# Side-chain substitutions in a minibinder against FliS

The target is the flagellar secretion chaperone FliS from Colwelliaceae.

Target sequence: MTHASLKKYQQVNKSAAQEASPYQLVAMLFQKLLDNIATAKGAITQKNYAKKGTELSNAIAIIGVLEASLDFEQGGEISNNLASIYAFCSQELLAASASNDIDKLNEVAQVLIPIKSGWSDIPLESQDKVSF

Starting binder sequence: SPRRLRELAEDIGDAAKNSPEPYQKEADSNAERTLRILEEIAEELDRAGDESDDEGAKMLREIYLEYRAQ

A model of the two together, with the target as the first chain:
Amino acid sequence: MTHASLKKYQQVNKSAAQEASPYQLVAMLFQKLLDNIATAKGAITQKNYAKKGTELSNAIAIIGVLEASLDFEQGGEISNNLASIYAFCSQELLAASASNDIDKLNEVAQVLIPIKSGWSDIPLESQDKVSF
Amino acid sequence: SPRRLRELAEDIGDAAKNSPEPYQKEADSNAERTLRILEEIAEELDRAGDESDDEGAKMLREIYLEYRAQ
């Protein structure tokens, strides 16, 4: 195999291996969750209550996935704490939607941001196993 | 209280940075389970066709497809 052939092989495998790790998927969910909350705040300000309802319903659906993903068999103290946090966030998003309470939306975002940041700091090399 | 929950969330964020092994096992399992859940949602929507009423499931499928495209 020549050096030029190795470069082509790496490009093909790079394309096939561009699928993001499952850690990236969770990071995308947290980002979308925060984006939905931010968009709902703007929608309330504009009195676009249909858009607010859609955005917050979508945020609650993401939290539902995060809750369903918890694995209590793996020594579960972190999972128990996350479950409590996610339940609070879902309840507060529902309440904020009913009352158009932007302050509650801000409180939920403040709780979620540290968790998102902790998730994003997990080392990528342990996630991204490129096999060729 | 909201203040206590913020402190708990900050502690979890800090634990991820400073104590990787126990957090890492939980995080590995959570990431794998998240992928499986979104795969199932996307597959169920594909079987149900284009006219699903579930906006949350549609949004989740869009995130999954975006993930696959990377």

Every structure and binding outcome described here comes from computation, not from experiment.

Variant 1. Once Arg33→Tyr + Leu38→Arg is made in the binder, binding is expected to fall sharply relative to the starting design. In the binder's second helix, Arg33 lies against target Ser69 and Asp71, and Leu38 against target Leu25 and Val65. The variant has no reliably modelled placement, so its contacts are unknown. Forcing a charge into a hydrophobic patch is a plausible cause, but the substitutions are not separated. The start remains the working design.

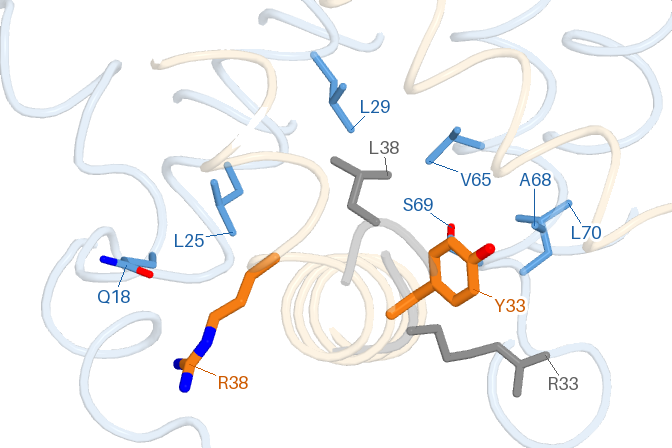
Arg33→Tyr + Leu38→Arg near target Leu25, Val65 and Ser69, with old side chains gray, new ones orange and target residues blue. Only one of the repeated predictions is pictured each time, with dashes for its possible hydrogen bonds; the text goes by what most predictions agree on, which may be fewer bonds.

Variant 2. Leu8→Val + Ile63→Trp gives a large predicted affinity loss. In the first helix, valine keeps leucine's contact with target Asn81 but loses Ile85. In the third, tryptophan meets the same target Met28, Leu29 and Lys32 as isoleucine, while nearby binder Glu66 and Gln70 lose their contacts. The bulky ring may crowd this site, though either substitution could be responsible. Both are dropped.

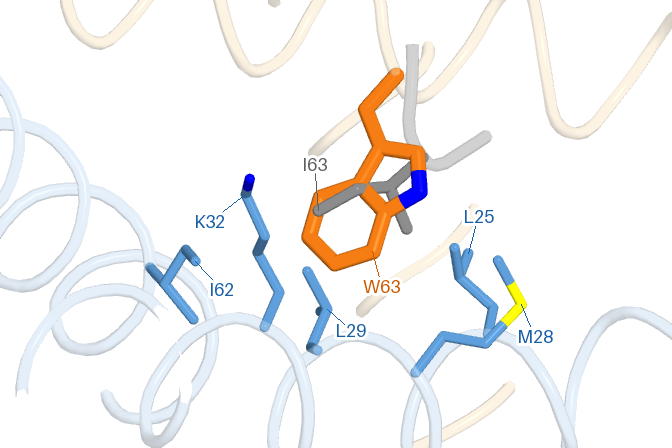
Ile63→Trp beside target Met28, Leu29 and Lys32.

Variant 3. If Gly13→Ala + Tyr23→Ser is applied, binding is predicted to stay flat. Position 13 only grazes target Pro114 and Gly118 with either residue. Serine at 23 gives up most of tyrosine's packing on target Ile78, which binder Glu26 now touches, perhaps compensating. The working design is unchanged.

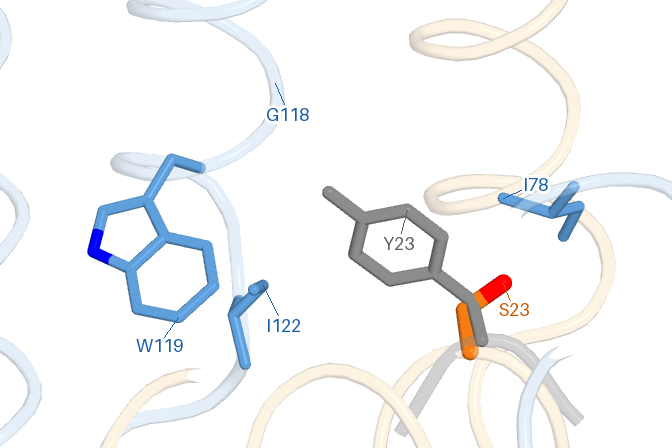
Tyr23→Ser in the binder, near target Ile78, Trp119 and Ile122.

Variant 4. Introducing Tyr67→Trp + Gln70→Arg leaves predicted affinity about the same. Tryptophan covers much the same surface as tyrosine, including target Leu25 and Met28, and the backbone hydrogen bond moves from target Ala20 to Ser21. At the binder's tip, arginine trades a hydrogen bond to target Gln24 for packing against Gln24 and Met28. These look like even exchanges, and neither is kept.

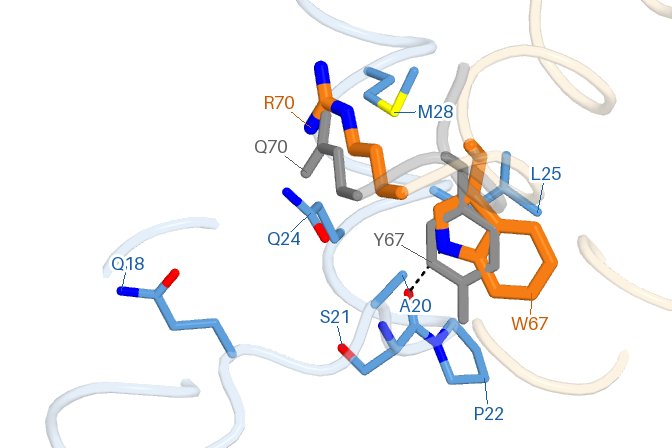
Tyr67→Trp + Gln70→Arg beside target Ala20, Ser21, Gln24 and Met28.

Variant 5. Taken on its own, Leu8→Tyr appears binding-neutral in the model. Leucine rests on target Asn81 and Ile85, whereas tyrosine only brushes Ile85. These contacts therefore seem dispensable, which shifts suspicion in variant 2 toward Trp63 without proving it responsible. Leu8 stays.

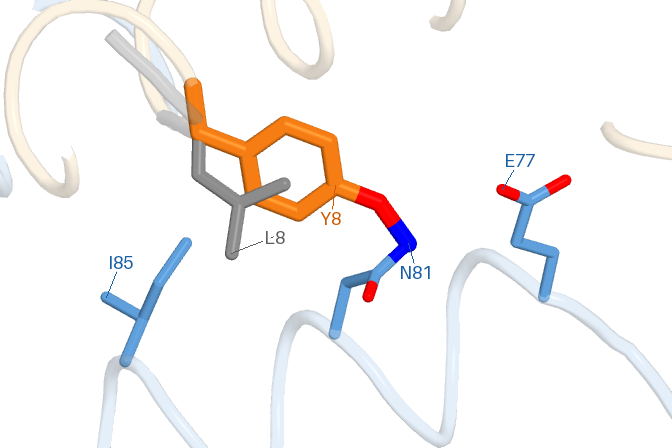
Leu8→Tyr near target Asn81 and Ile85.

Variant 6. According to the structural model, Leu5→Tyr + Ala31→Gly leaves binding essentially unaffected. Tyrosine extends leucine's contact with target Phe88 to Ser84 and Ile85. Glycine removes the methyl group that sits against target Pro22, Tyr23 and Trp119, and binder Asp28 loses a backbone hydrogen bond to that tyrosine. A gain and a loss may be cancelling, and the pair is set aside.

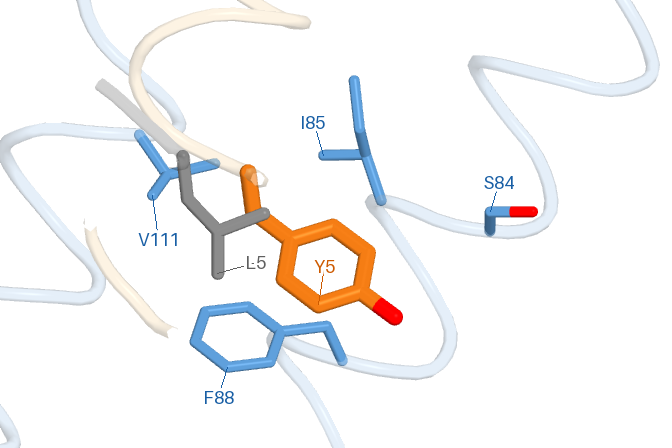
Leu5→Tyr beside target Ser84, Ile85 and Phe88.

Variant 7. With Leu60→Phe in place, binding is expected to stay level with the working design. In the third helix, leucine touches only target Val65, while phenylalanine also reaches Leu29, Ala61 and Ile62. Binder Arg33 gains a hydrogen bond and Gln70 loses one. The ring suits this nonpolar surface chemically, yet wider contact brings no computed benefit, so Leu60 remains.

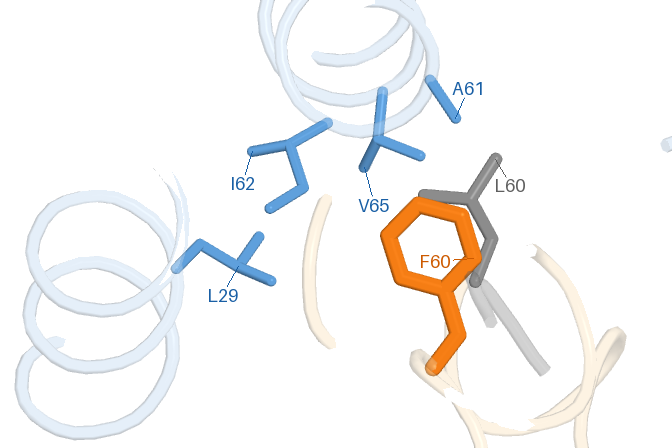
Leu60→Phe among target Leu29, Ala61, Ile62 and Val65.

Variant 8. Lys17→Arg + Glu26→Ala yields a predicted affinity gain. Arginine keeps lysine's salt bridge to target Asp121 and adds a hydrogen bond to Ser117. Alanine gives up glutamate's hydrogen bond to target Ser79 and rests against Gln74. Elsewhere, binder Ile12 reaches target Ile78, and binder Arg33 bonds to the backbone of target Leu70. Arginine's extra hydrogen-bond donors could help, as could removing a charge that is costly to strip of water. This variant becomes the working design.

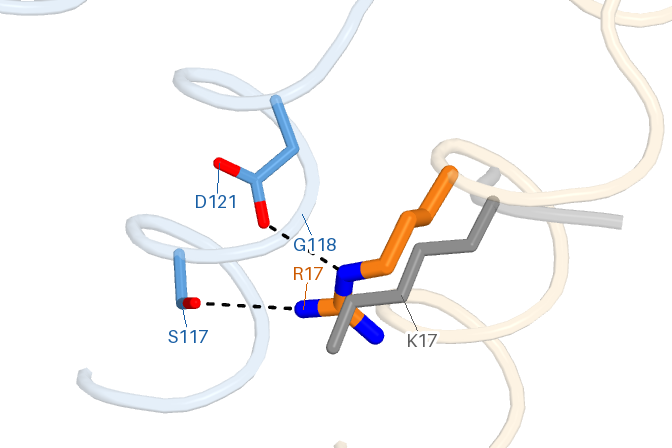
Lys17→Arg beside target Ser117, Gly118 and Asp121.

Variant 9. If Gln24→Leu is applied to the binder, modelled binding stays flat. In the second helix, glutamine donates or accepts a hydrogen bond with target Tyr23, while leucine cannot and lies against target Ser126 instead. Binder Tyr23 gains contact with target Ile122, but binder Ile12 loses target Ile78. The glutamine's bond seems replaceable, though the swap is not kept.

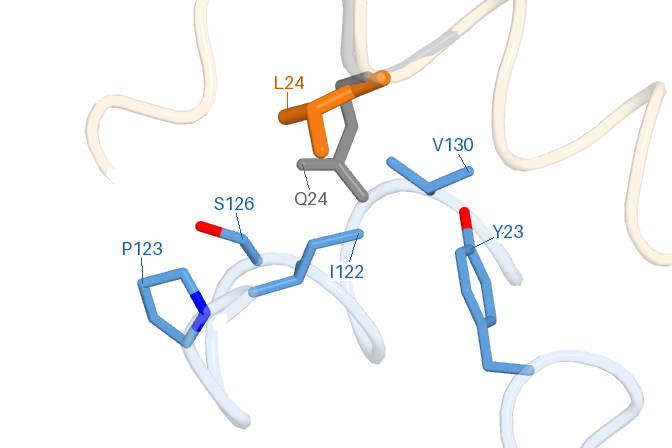
Gln24→Leu in the binder, near target Tyr23, Ile122 and Ser126.

Variant 10. Introducing Gln24→Lys leaves predicted affinity essentially unchanged. Lysine also exchanges the bond to target Tyr23 for contact with Ser126, and it brings a positive charge close to target Lys129. Neutral polar, hydrophobic and charged residues all fare alike, suggesting that this position contributes little. The binder retains Gln24.

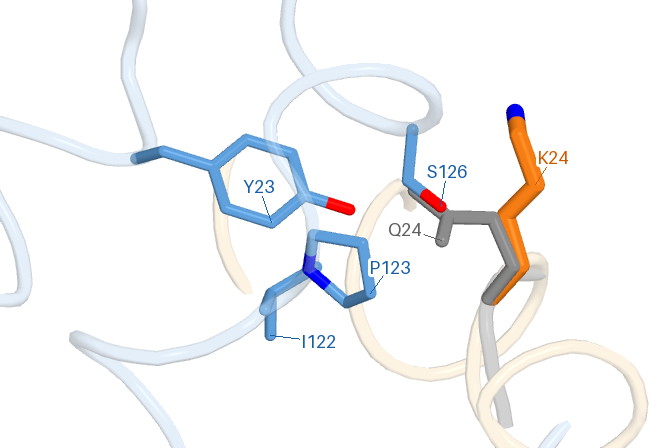
Gln24→Lys in the binder, near target Tyr23, Pro123 and Ser126.

Variant 11. Taken together, Gly13→Ala + Arg17→Lys appears binding-neutral in the model. Alanine now packs against target Pro114, which glycine only grazes. Lysine still touches target Asp121 but loses the salt bridge and the hydrogen bond to Ser117. Unless alanine compensates, arginine's polar contacts are not decisive, hinting that removing Glu26 matters in variant 8. The working design keeps Gly13 and Arg17.

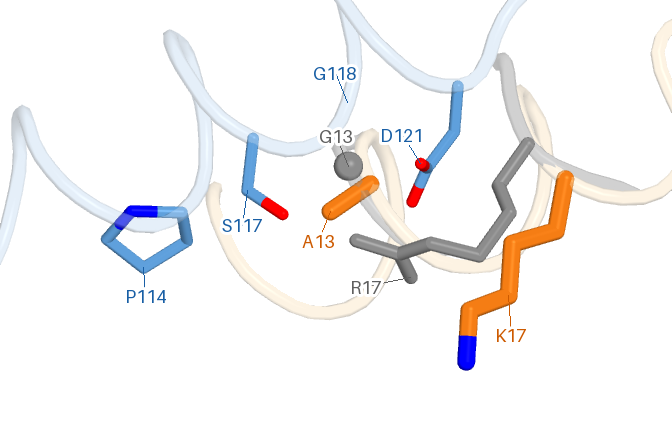
Gly13→Ala + Arg17→Lys beside target Pro114, Ser117 and Asp121.

Variant 12. According to the structural model, Ala26→Gly + Tyr67→Gln leaves binding about where it is. Glycine largely withdraws from target Gln74, which binder Ser29 now contacts. Glutamine loses tyrosine's contact with target Pro22, but still lies along Leu25 and Met28 and hydrogen-bonds to the Ser21 backbone. Neither the methyl group nor the ring seems essential. The pair is not adopted.

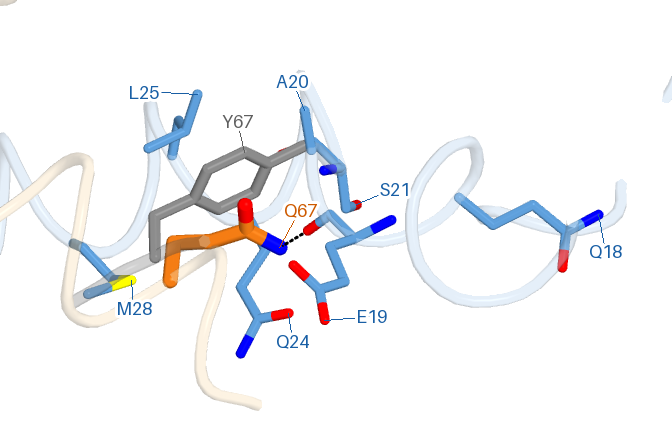
Tyr67→Gln beside target Ser21, Gln24, Leu25 and Met28.

Variant 13. Once Ala16→Leu is introduced, binding is expected to increase relative to the working design. In the first helix, alanine reaches only target Gly118, whereas leucine also packs against Trp119 and Ile122. Binder Asn30 shifts from target Leu70 and Trp119 to Ser69. This single substitution earns the credit, probably because the longer nonpolar side chain fills space beside the glycine and buries hydrophobic surface. It is carried into the working design.

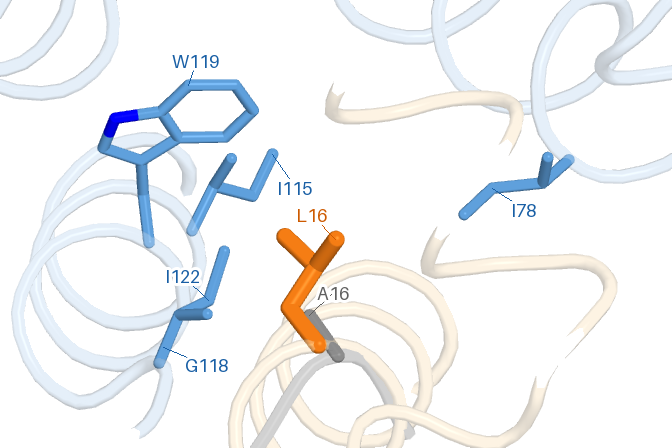
Ala16→Leu beside target Gly118, Trp119 and Ile122.

Variant 14. For Ala26→Met + Asn30→Glu, the prediction is affinity parity. Methionine leaves alanine's spot on target Gln74 for Gly75, Ile78 and Leu82. Glutamate replaces asparagine's hydrogen bond to the target Ser69 backbone with bonds to Ser79 and the Asp71 backbone, and also touches Leu70 and Trp119. However, binder Ile12 loses target Ile78, and binder Arg17 loses target Ser117 and Gly118. These losses may offset the gains, and neither substitution is kept.

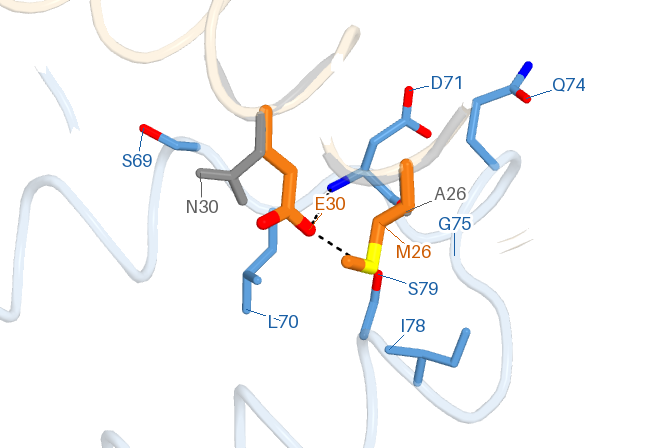
Ala26→Met + Asn30→Glu near target Ser69, Asp71, Ile78 and Ser79.

Variant 15. If Tyr67→Gln is applied alone, binding is predicted to hold steady. Glutamine keeps contact with target Ala20, Leu25 and Met28, exchanges Pro22 for Gln24, and moves the backbone hydrogen bond from Ala20 to Ser21. Tyrosine, tryptophan and glutamine can all cover this surface and donate such a bond, which may explain their similar results. Tyr67 stays.

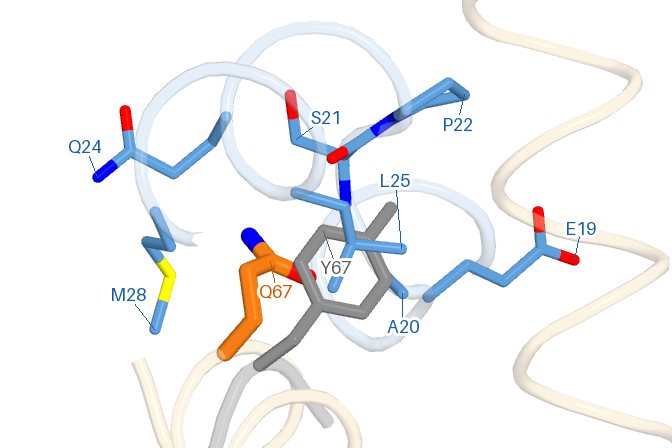
Tyr67→Gln near target Ala20, Ser21, Leu25 and Met28.

Variant 16. Introducing Glu10→Ile + Leu16→Arg decreases predicted affinity. Isoleucine touches target Pro114 just as glutamate does. Arginine retains target Gly118 and Trp119 but loses leucine's contact with Ile122, and binder Arg17 slips off Gly118. A charge in the hydrophobic site of variant 13 is the likelier cause, although a contribution from Ile10 cannot be excluded. Both are discarded.

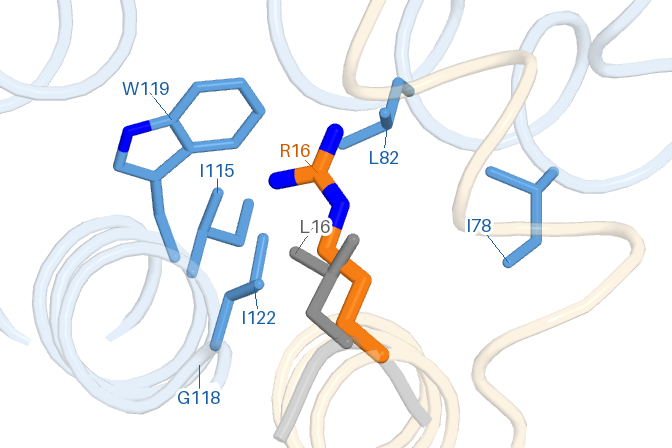
Leu16→Arg near target Gly118, Trp119 and Ile122.

Variant 17. By itself, Met59→Leu appears binding-neutral in the model. Both residues sit in the third helix against target Lys32, Asn58 and Ile62, and binder Leu60 now touches Ile62 too. Similar size and hydrophobicity probably make the two interchangeable. Met59 remains.

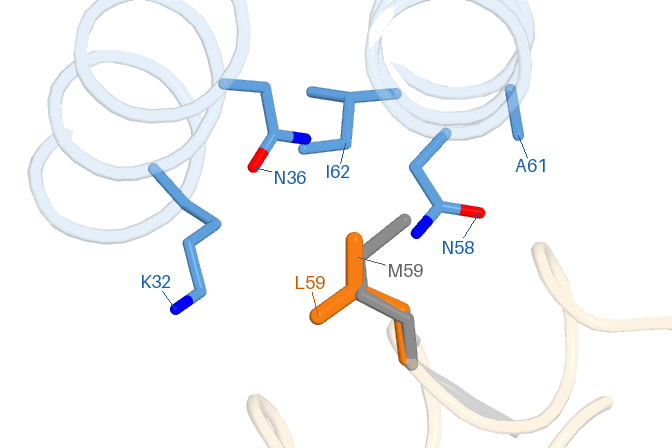
Met59→Leu beside target Lys32, Asn58 and Ile62.

Variant 18. According to the structural model, Leu60→Ile makes no appreciable difference to binding. The contact moves from target Val65 to Ala61, and distant binder Ala9 loses target Pro114. As with phenylalanine, the site seems indifferent to the exact shape of the nonpolar side chain. Leu60 is retained.

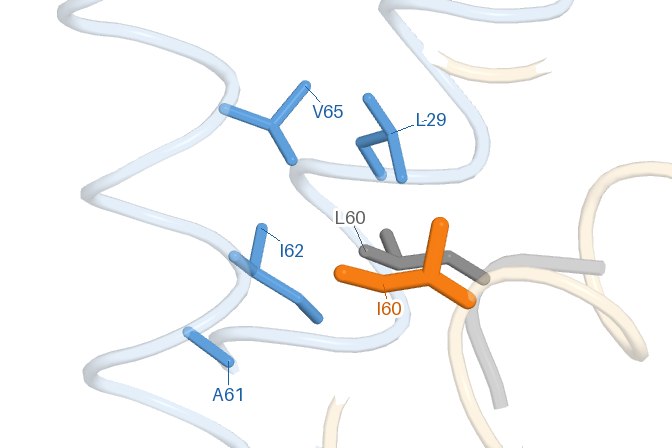
Leu60→Ile near target Ala61, Ile62 and Val65.

The best design overall is variant 13, which carries Ala16→Leu + Lys17→Arg + Glu26→Ala. Its interface is modelled with confidence, and it is predicted to bind far better than the start.

Final binder sequence: SPRRLRELAEDIGDALRNSPEPYQKAADSNAERTLRILEEIAEELDRAGDESDDEGAKMLREIYLEYRAQ

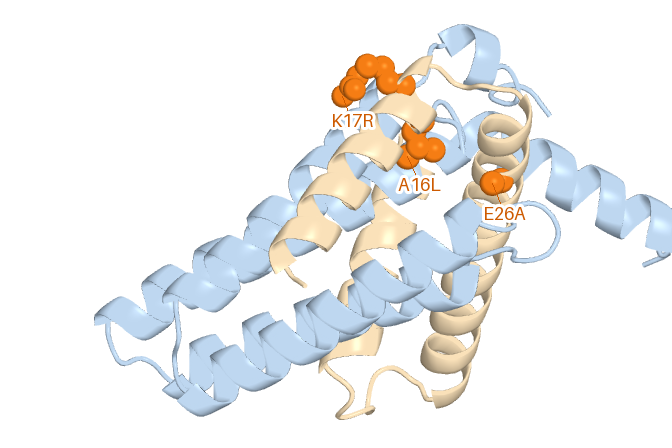
The whole final complex, with the target pale blue, the binder pale orange and side chains that differ from the start as orange spheres.

The predictions favor a binder that covers the nonpolar surfaces of FliS with suitably sized hydrophobic side chains. The clearest preference is for leucine at binder position 16, against target Gly118, Trp119 and Ile122. Binder Leu38 on target Leu25 and Val65, and binder Ile63 on target Met28, Leu29 and Lys32, also look worth preserving, though that evidence comes from paired substitutions. Binder Ala9, Ile12, Ala27, Thr34, Leu35 and Ile37 supply further packing but are untested.

Among polar contacts, the favored design places Arg17 by target Asp121 and Arg33 by target Asp71, although lysine may serve at 17. An uncharged residue appears to suit binder position 26. Positions 59 and 60 accept the hydrophobic alternatives tried, 67 accepts large or medium hydrogen-bond donors, and 8 and 24 are permissive, though valine at 8 remains in doubt.

The changes to avoid are those found in variants with predicted losses, chiefly arginine at the hydrophobic positions 16 and 38 and tryptophan at 63, with tyrosine at 33 also suspect. Extra contacts alone are not enough: the predictions reward added bulk at position 16, where it appears to fill an underpacked hydrophobic site, but not at 60.